The target was a bacterial plasmid stabilization protein. Its binding site lay mainly on helices near the N-terminus, together with neighbouring strands and the C-terminal tail.

Target sequence: MTDSAEQDLVDIWCFIAQDNRRAASKLIREIEGRFATVQAHPEIGPRRERLAPGLRAHFHRDYVLYYLFTDEEVIIVRVVHGARDVRALTFDEGTQ

Starting antibody Fv: VH: EVQLVQSGAEVKKPGESLKISCKGSGYNVADYRLGWVRQMPGKGLEWMGIIRMSNGFSRYSPSFQGQVTISADKSITTAYLQWSSLKASDTAMYYCAREGSVLQPKNNQLWGQGTLVTVSS VL: DIVMTQTPLSSPVTLGQPASISCRSSQSLPEFLDRSFLSWLQQRPGQPPRLLIYEASNRASGVPDRFSGSGAGTDFTLKISRVEAEDVGVYYCMQNLRHPHTFGGGTKVEIK

Predicted starting complex, target first:
Amino acid sequence: MTDSAEQDLVDIWCFIAQDNRRAASKLIREIEGRFATVQAHPEIGPRRERLAPGLRAHFHRDYVLYYLFTDEEVIIVRVVHGARDVRALTFDEGTQ
Amino acid sequence: EVQLVQSGAEVKKPGESLKISCKGSGYNVADYRLGWVRQMPGKGLEWMGIIRMSNGFSRYSPSFQGQVTISADKSITTAYLQWSSLKASDTAMYYCAREGSVLQPKNNQLWGQGTLVTVSS
Amino acid sequence: DIVMTQTPLSSPVTLGQPASISCRSSQSLPEFLDRSFLSWLQQRPGQPPRLLIYEASNRASGVPDRFSGSGAGTDFTLKISRVEAEDVGVYYCMQNLRHPHTFGGGTKVEIK
């Protein structure tokens, strides 16, 4: 997971936790669980080449996990609510 | 044994480039992030940004975005902080610090000894 | 950005007496996944910072038990039960929940 994705999770948690902290934490744990699914089968997510080269999406409830993968690892780049206009998002955090 | 060792003090002129280093040893460097912190003379601490040692992905404080480059060489367990063109206002002590993440917090934050950078005509 | 405000700015203390340092955040630091992201650092004169307290109240390895931390939400406190000569330095609170990570302005502890 990138630092942008982790900050996305903090934002999601804080928004929900204002009303229901247990529900917020449960959602974050569920999203973490989806990471294991993406690691096991990284090719199953639809391609999103228009957003970034090689980018894929994985869906959980109202949220989208955007990720990249290589033969060696899977990297969750962003986690966003599915209604967002993702063309305004950046996926270029800190590559060397 | 477990330590962060930074490169030595630097005296530079405005407009020159500089790359300082922070090498981690005695632990699995790929499991951690390294942050960079500036301390201007007589001032407090300022977080500049962070890099994930496993993949080289970095994130910057907005105040430092575009002002410096944070990078890593995983093969020698080293992170770097670099300027393409130094200013006199870059005169400061620069620390690296080992950090965890919000999903995998670590309770053993560690600091390097610091690198003094002096930029003067 | 989350602003961390420390008081007092300077704390001259008689040797062997207690010291108390306050840190207030401009926004709540909620316990994301049941963990606090508030730390306390000590910077002795001429030295790098070192971690004293993590997760608001847990002492880092090698930190004497005269140091204690407490607090939640927006208000956090570091206490030194009996100040010793080696405790002279500047103390910082830091939050690492949200980027950018931010530090308090520092509190200088001195022996008077």
């Amino acid at each position: 997971m990138t630092d942008s994705a982790e900050q996305d999770l903090v934002d999601i948690w804080c928004f929900i936790a204002q009303d229901n902290r247990r529900a917020a934490s449960k959602l974050i744990r569920e999203i973490e669980g989806r990471f294991a699914t993406v690691q096991a089968h990284p090719e199953i997510g639809p391609r999103r080449e228009r957003l970034a080269p090689g980018l894929r999406a994985h869906f959980h409830r109202d949220y989208v996990l955007y990720y990249l993968f290589t033969d060696e690892e899977v990297i969750i780049v962003r986690v966003v609510h599915g209604a967002r206009d993702v063309r305004a998002l950046t996926f270029d955090e800190g590559t060397q | 044994e477990v330590q962060l060792v930074q490169s030595g003090a630097e005296v530079k002129k405005p407009g020159e480039s500089l790359k300082i280093s922070c090498k981690g040893s005695g632990y699995n460097v790929a499991d951690y992030r390294l942050g960079w912190v500036r301390q201007m003379p007589g001032k407090g601490l300022e977080w500049m940004g962070i890099i994930r040692m496993s993949n080289g992905f970095s994130r910057y404080s907005p105040s430092f975005q575009g002002q410096v480059t944070i990078s890593a060489d995983k093969s020698i367990t080293t992170a770097y902080l670099q300027w393409s063109s130094l200013k006199a206002s870059d005169t400061a002590m620069y620390y690296c610090a080992r950090e965890g993440s919000v999903l995998q917090p670590k309770n053993n934050q560690l600091w390097g000894q610091g690198t003094l950078v002096t930029v003067s005509s | 950005d989350i602003v961390m405000t420390q008081t007092p700015l300077s704390s001259p203390v008689t040797l062997g007496q207690p010291a108390s340092i306050s840190c207030r955040s401009s926004q709540s630091l909620p316990e994301f996944l049941d963990r606090s992201f508030l730390s306390w650092l000590q910077q002795r004169p001429g030295q790098p910072p070192r971690l004293l307290i993590y997760e608001a109240s847990n002492r880092a390895s090698g930190v004497p038990d005269r140091f204690s931390g407490s607090g939640a939400g927006t208000d956090f406190t570091l206490k030194i039960s009996r100040v010793e000569a080696e405790d002279v330095g500047v103390y910082y609170c830091m939050q690492n929940l949200r980027h950018p990570h931010t530090f308090g302005g520092g509190t200088k502890v001195e022996i008077k």

All structures and outcomes here were predicted by computation, and none came from an experiment. Numbering is sequential along each chain. Antibody residues carry a VH or VL label, and unlabelled residues belong to the target.

## Variant 1: VL R98Y

In the starting design, VL Arg98 in CDR-L3 formed a salt bridge with Asp11. Replacing it with tyrosine was predicted to be beneficial. The ring packed against Val10, and VL Pro30 gained contact with Cys14, so nonpolar packing may have outweighed the lost charge pair. This variant became the parent, the design on which further substitutions were made.

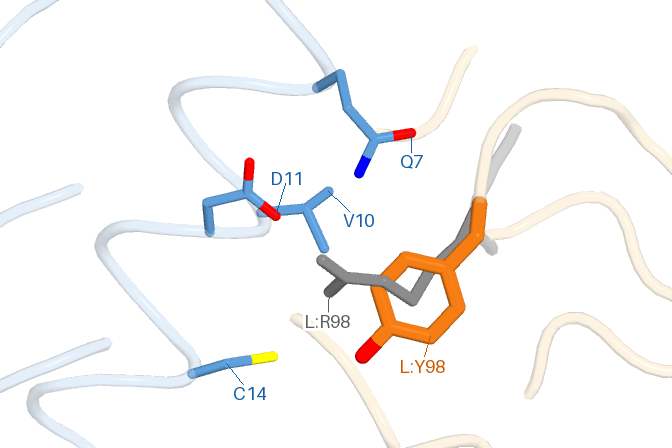
VL R98Y beside Val10 and Asp11, with the old side chain in gray, the new one in orange and target residues in blue. Each close-up shows one of several predicted models, with close polar atoms joined by dashes; the text counts only contacts that most of the models share.

## Variant 2: VH S54L + VH S58P + VL P30L

In CDR-H2, VH Ser54 grazed Glu73, and VH Ser58 grazed Glu93 and Gly94. VL Pro30 in CDR-L1 rested on Trp13 and Cys14. The combination was expected to hurt greatly and was dropped. No reliable binding pose emerged, so contacts could not explain the decline.

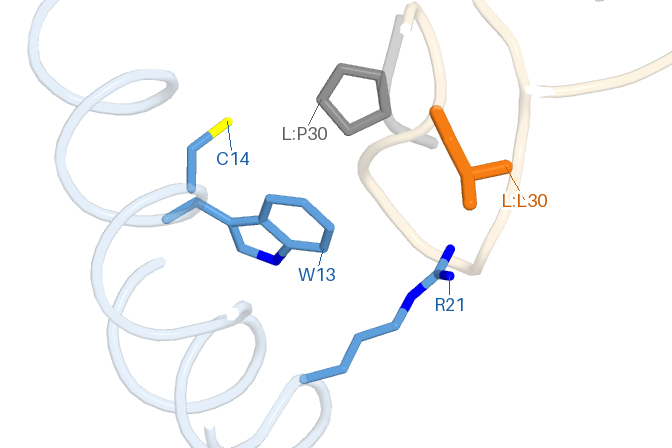
VL P30L near Trp13, Cys14 and Arg21, overlaid on the parent's pose.

## Variant 3: VL F32L

VL Phe32 in CDR-L1 covered a hydrophobic patch formed by Leu9, Val10, Trp13 and Ile28. Leucine was inferior by the score. It kept Val10 and Trp13 but lost Leu9 and Ile28, and the neighbouring salt bridge from VL Glu31 to Arg21 disappeared. The smaller side chain probably could not span the patch.

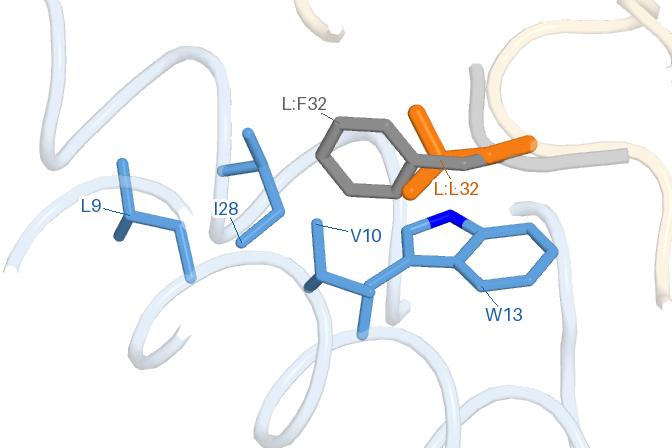
VL F32L among Leu9, Val10, Trp13 and Ile28.

## Variant 4: VH I50Y

VH Ile50 in CDR-H2 only brushed Asp3. Tyrosine was predicted to be neutral and was not kept. It packed against Asp3 and hydrogen-bonded to it, but the backbone of VL His99 lost its hydrogen bond to Gln7, perhaps cancelling the gain.

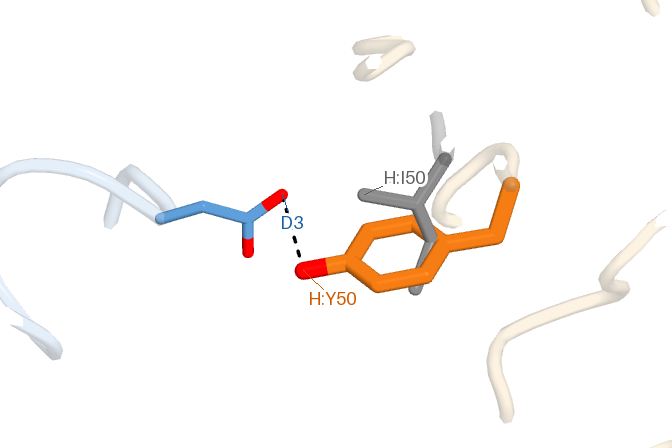
VH I50Y beside Asp3.

## Variant 5: VH S54D + VH S58T + VL F32E

These substitutions changed the serines lying lightly against Glu73, Glu93 and Gly94, along with the phenylalanine on the hydrophobic patch. The variant was far inferior by the score and could not be placed on the target with confidence. Burying a carboxylate among nonpolar residues is usually costly, although no substitution was isolated here.

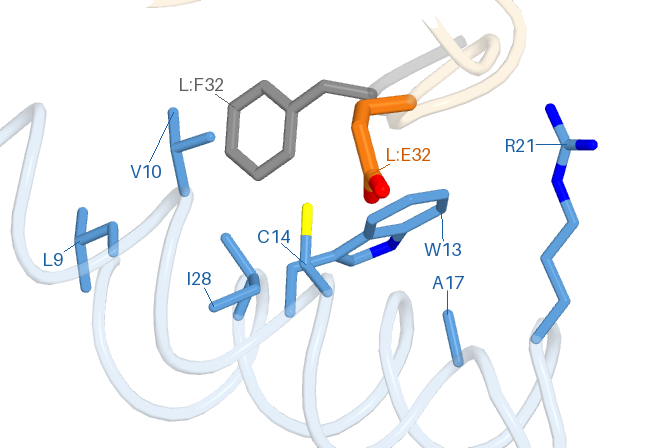
VL F32E overlaid on the parent's pose, near Leu9, Val10, Trp13 and Ile28.

## Variant 6: VL L97F

VL Leu97 in CDR-L3 lay against Val10. Phenylalanine was predicted to be strongly deleterious. It kept Val10 and reached Cys14, while VL Pro30 lost Cys14 and several VH contacts shifted. The larger ring may have crowded the surrounding loops, though the contacts did not clearly explain so large a drop.

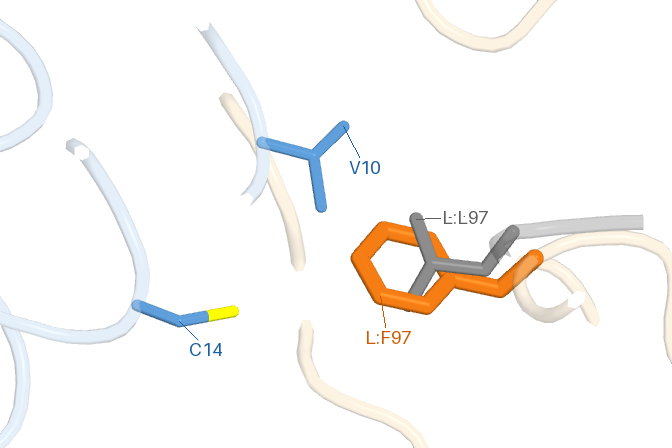
VL L97F next to Val10 and Cys14.

## Variant 7: VH F57E

VH Phe57 in CDR-H2 packed against Thr2 and Ile75. Glutamate was expected to make little difference, and the parent stayed. The new side chain touched Thr2, Asp3 and Gly94 and hydrogen-bonded to the Asp3 backbone. Repulsion from the Asp3 carboxylate and the loss of Ile75 may have offset those gains.

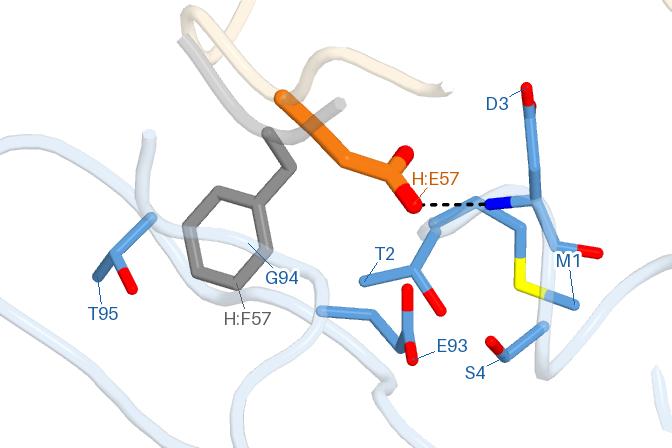
VH F57E with Thr2, Asp3 and Gly94.

## Variant 8: VH G56A

VH Gly56 in CDR-H2 made only glancing contact with Gly94. By the score, alanine was about level with the parent, and it was not carried forward. Both it and framework VH Ser71 packed against Gln96, but contacts with a possibly mobile chain end may be worth little.

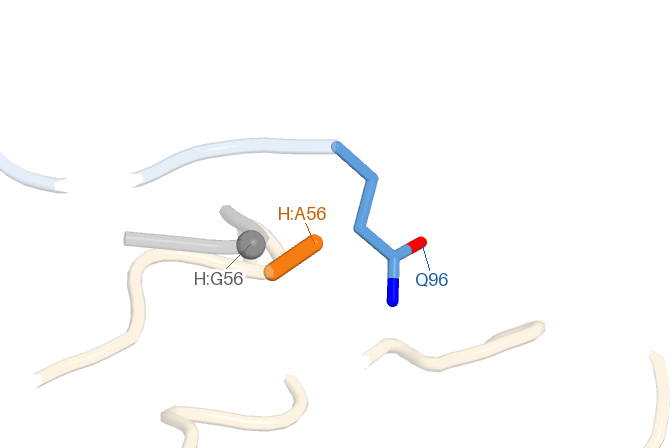
VH G56A beside Gln96.

## Variant 9: VL D34P

VL Asp34 in CDR-L1 formed a salt bridge with Arg21. Proline was expected to hurt severely. It made no lasting contact with the target. Besides removing the charge pair, it may have distorted the loop that carried VL Phe32.

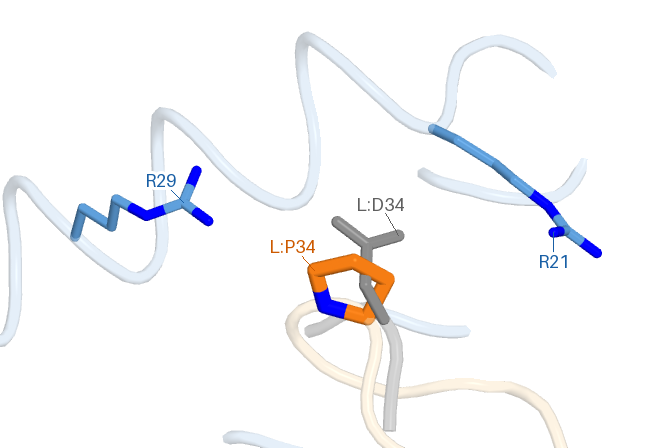
VL D34P near Arg21 and Arg29.

## Variant 10: VL L33Y

VL Leu33 in CDR-L1 sat against Ser25 and Ile28. The score placed tyrosine as far inferior. Yet it kept those contacts and added packing and a hydrogen bond with Glu32, so the contacts did not explain the result. A richer set of interactions does not guarantee a better prediction.

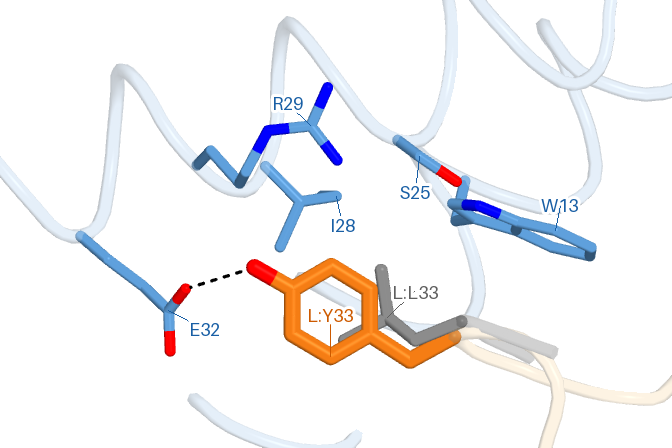
VL L33Y with Ser25, Ile28 and Glu32.

## Variant 11: VH N55H

VH Asn55 in CDR-H2 touched Ile75. Histidine was expected to help, and this variant, still carrying VL R98Y, became the parent. The imidazole kept Ile75, packed against Thr2 and hydrogen-bonded to the Met1 backbone. A compact polar ring seemed well suited to bridging the target's strand and N-terminus.

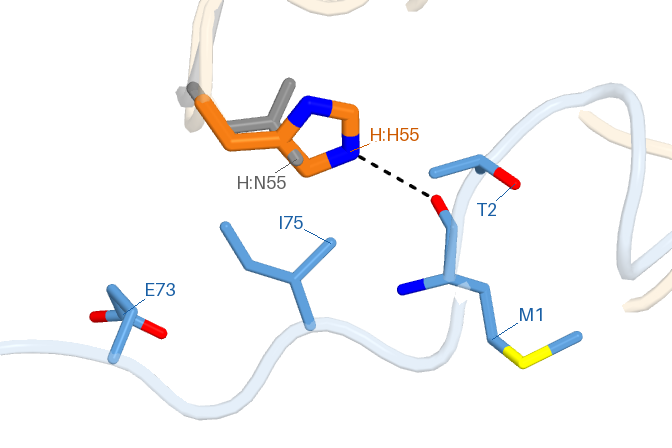
VH N55H among Met1, Thr2 and Ile75.

## Variant 12: VH H55W

Tryptophan replaced the new histidine, which contacted Met1, Thr2 and Ile75. The substitution was predicted to be deleterious. The indole lay against Leu68, Phe69, Glu73, Val74 and Ile75 and hydrogen-bonded to Glu73, but it gave up Met1 and Thr2. VH Arg52 also lost its bonds to Met1, Asp3 and Glu6, although VH Arg33 gained contacts there. The extra bulk probably disturbed the fit around the N-terminus.

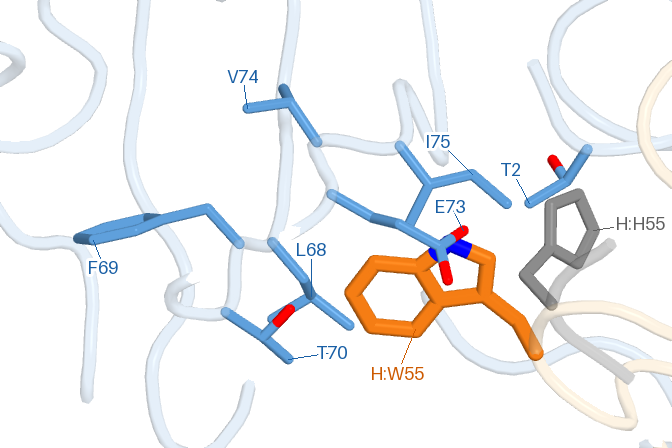
VH H55W with Thr2, Leu68, Phe69, Glu73, Val74 and Ile75.

## Variant 13: VH I51Y + VH R52Y + VL D34W

In CDR-H2, VH Ile51 had no stable target contact, whereas VH Arg52 hydrogen-bonded to the Met1 backbone and formed salt bridges with Asp3 and Glu6. VL Asp34 paired with Arg21. Together, the substitutions were expected to hurt badly.

VH Tyr51 stayed out of contact, VH Tyr52 packed against Asp3, and VL Trp34 lay on Arg21 while hydrogen-bonding to Ser25. Trading charge pairs for aromatic contacts was a plausible cause, though the individual effects could not be separated.

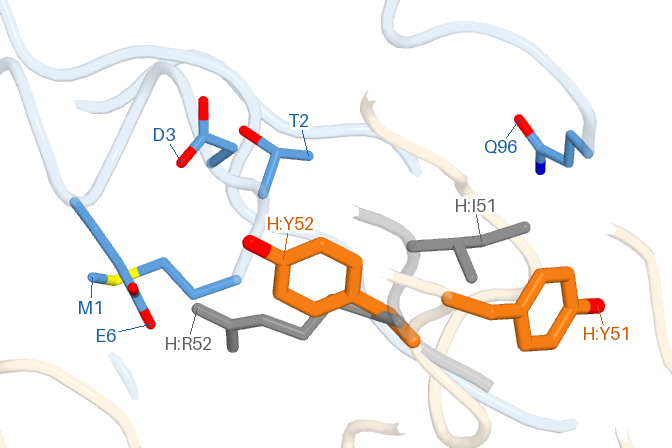
VH I51Y + VH R52Y with Met1, Asp3 and Glu6.

## Variant 14: VH S54N + VL Y98R + VL H99L

VH Ser54 had no persistent target contact in this parent. In CDR-L3, VL Tyr98 rested on Val10, while VL His99 touched Asp3 and hydrogen-bonded through its backbone to Gln7. The variant was superior by the score and became the parent.

VH Asn54 grazed Glu73. The restored VL Arg98 now combined Val10 packing with the Asp11 salt bridge, and VL Leu99 kept the histidine's contacts while adding packing against Gln7. Arginine may have fitted better beside its new neighbour, but the gain belonged to the whole set and did not show that the reversion alone helped.

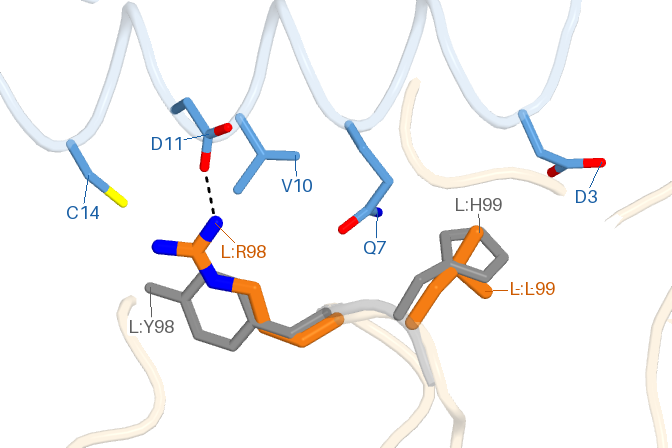
VL Y98R + VL H99L beside Asp3, Gln7, Val10 and Asp11.

## Variant 15: VH L103N

VH Leu103 in CDR-H3 nestled against Met1, Glu6 and Leu9. Asparagine was predicted to be deleterious. It exchanged that packing for a hydrogen bond to Glu32, which apparently did not repay the lost nonpolar contact.

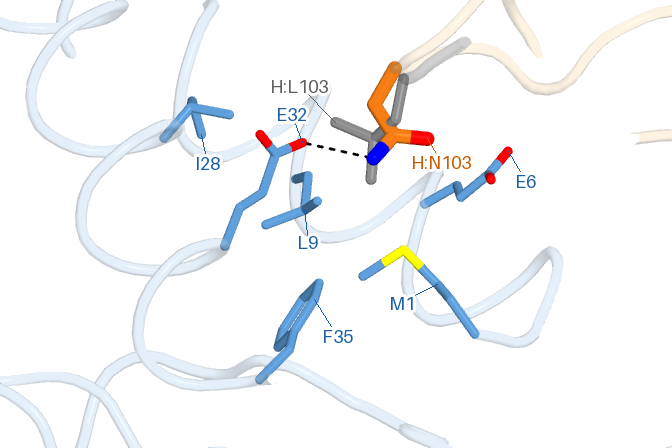
VH L103N among Met1, Glu6, Leu9 and Glu32.

## Variant 16: VH R52G + VH R59K + VL F32Y

VH Arg52 engaged Met1, Asp3 and Glu6. VH Arg59, also in CDR-H2, hydrogen-bonded to Ser4 and paired with Glu93, and VL Phe32 covered the hydrophobic patch. This set was far inferior by the score.

VH Gly52 lost all of the arginine's contacts, VH Lys59 kept Glu93 but not Ser4, and VL Tyr32 preserved the packing. VH His55 also lost its bond to Met1. Removing VH Arg52 was the likeliest cause, despite new contacts from VH Arg33, but it was not tested alone.

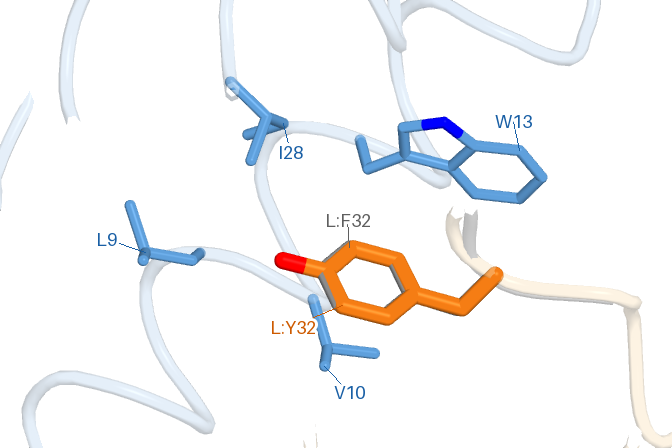
VL F32Y among Leu9, Val10, Trp13 and Ile28.

## The resulting design

Variant 14 was the best overall, far superior to the start by the score and with a confidently modelled interface. It differed from the start by VH S54N + VH N55H + VL H99L, since VL position 98 had returned to arginine.

Final sequence: VH: EVQLVQSGAEVKKPGESLKISCKGSGYNVADYRLGWVRQMPGKGLEWMGIIRMNHGFSRYSPSFQGQVTISADKSITTAYLQWSSLKASDTAMYYCAREGSVLQPKNNQLWGQGTLVTVSS VL: DIVMTQTPLSSPVTLGQPASISCRSSQSLPEFLDRSFLSWLQQRPGQPPRLLIYEASNRASGVPDRFSGSGAGTDFTLKISRVEAEDVGVYYCMQNLRLPHTFGGGTKVEIK

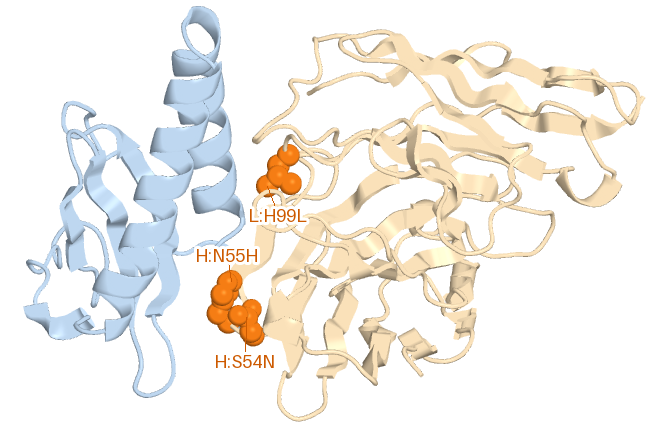
The final complex, with the target in pale blue, the antibody in pale orange and side chains that differ from the start as orange spheres.

The predictions favored a nonpolar core on the target's helices. VL Phe32 supplied an aromatic ring across Leu9, Val10, Trp13 and Ile28, supported by leucines at VL 33, VL 97 and VH 103. Around that core they favored complementary charges, with VH Arg52 facing Asp3 and Glu6 and VL Asp34 facing Arg21, although the evidence for the arginine came only from combined substitutions.

At VH 55, histidine was preferred to both asparagine and tryptophan. VL 98 accepted tyrosine or arginine, the latter appearing with VL Leu99 and VH Asn54 in the best design, and VH 50, 56 and 57 tolerated the substitutions tried. The predictions argued against shrinking VL Phe32, making VH Leu103 polar, placing proline at VL 34, or putting aromatic rings at VL 33 and VL 97, even when those rings added contacts.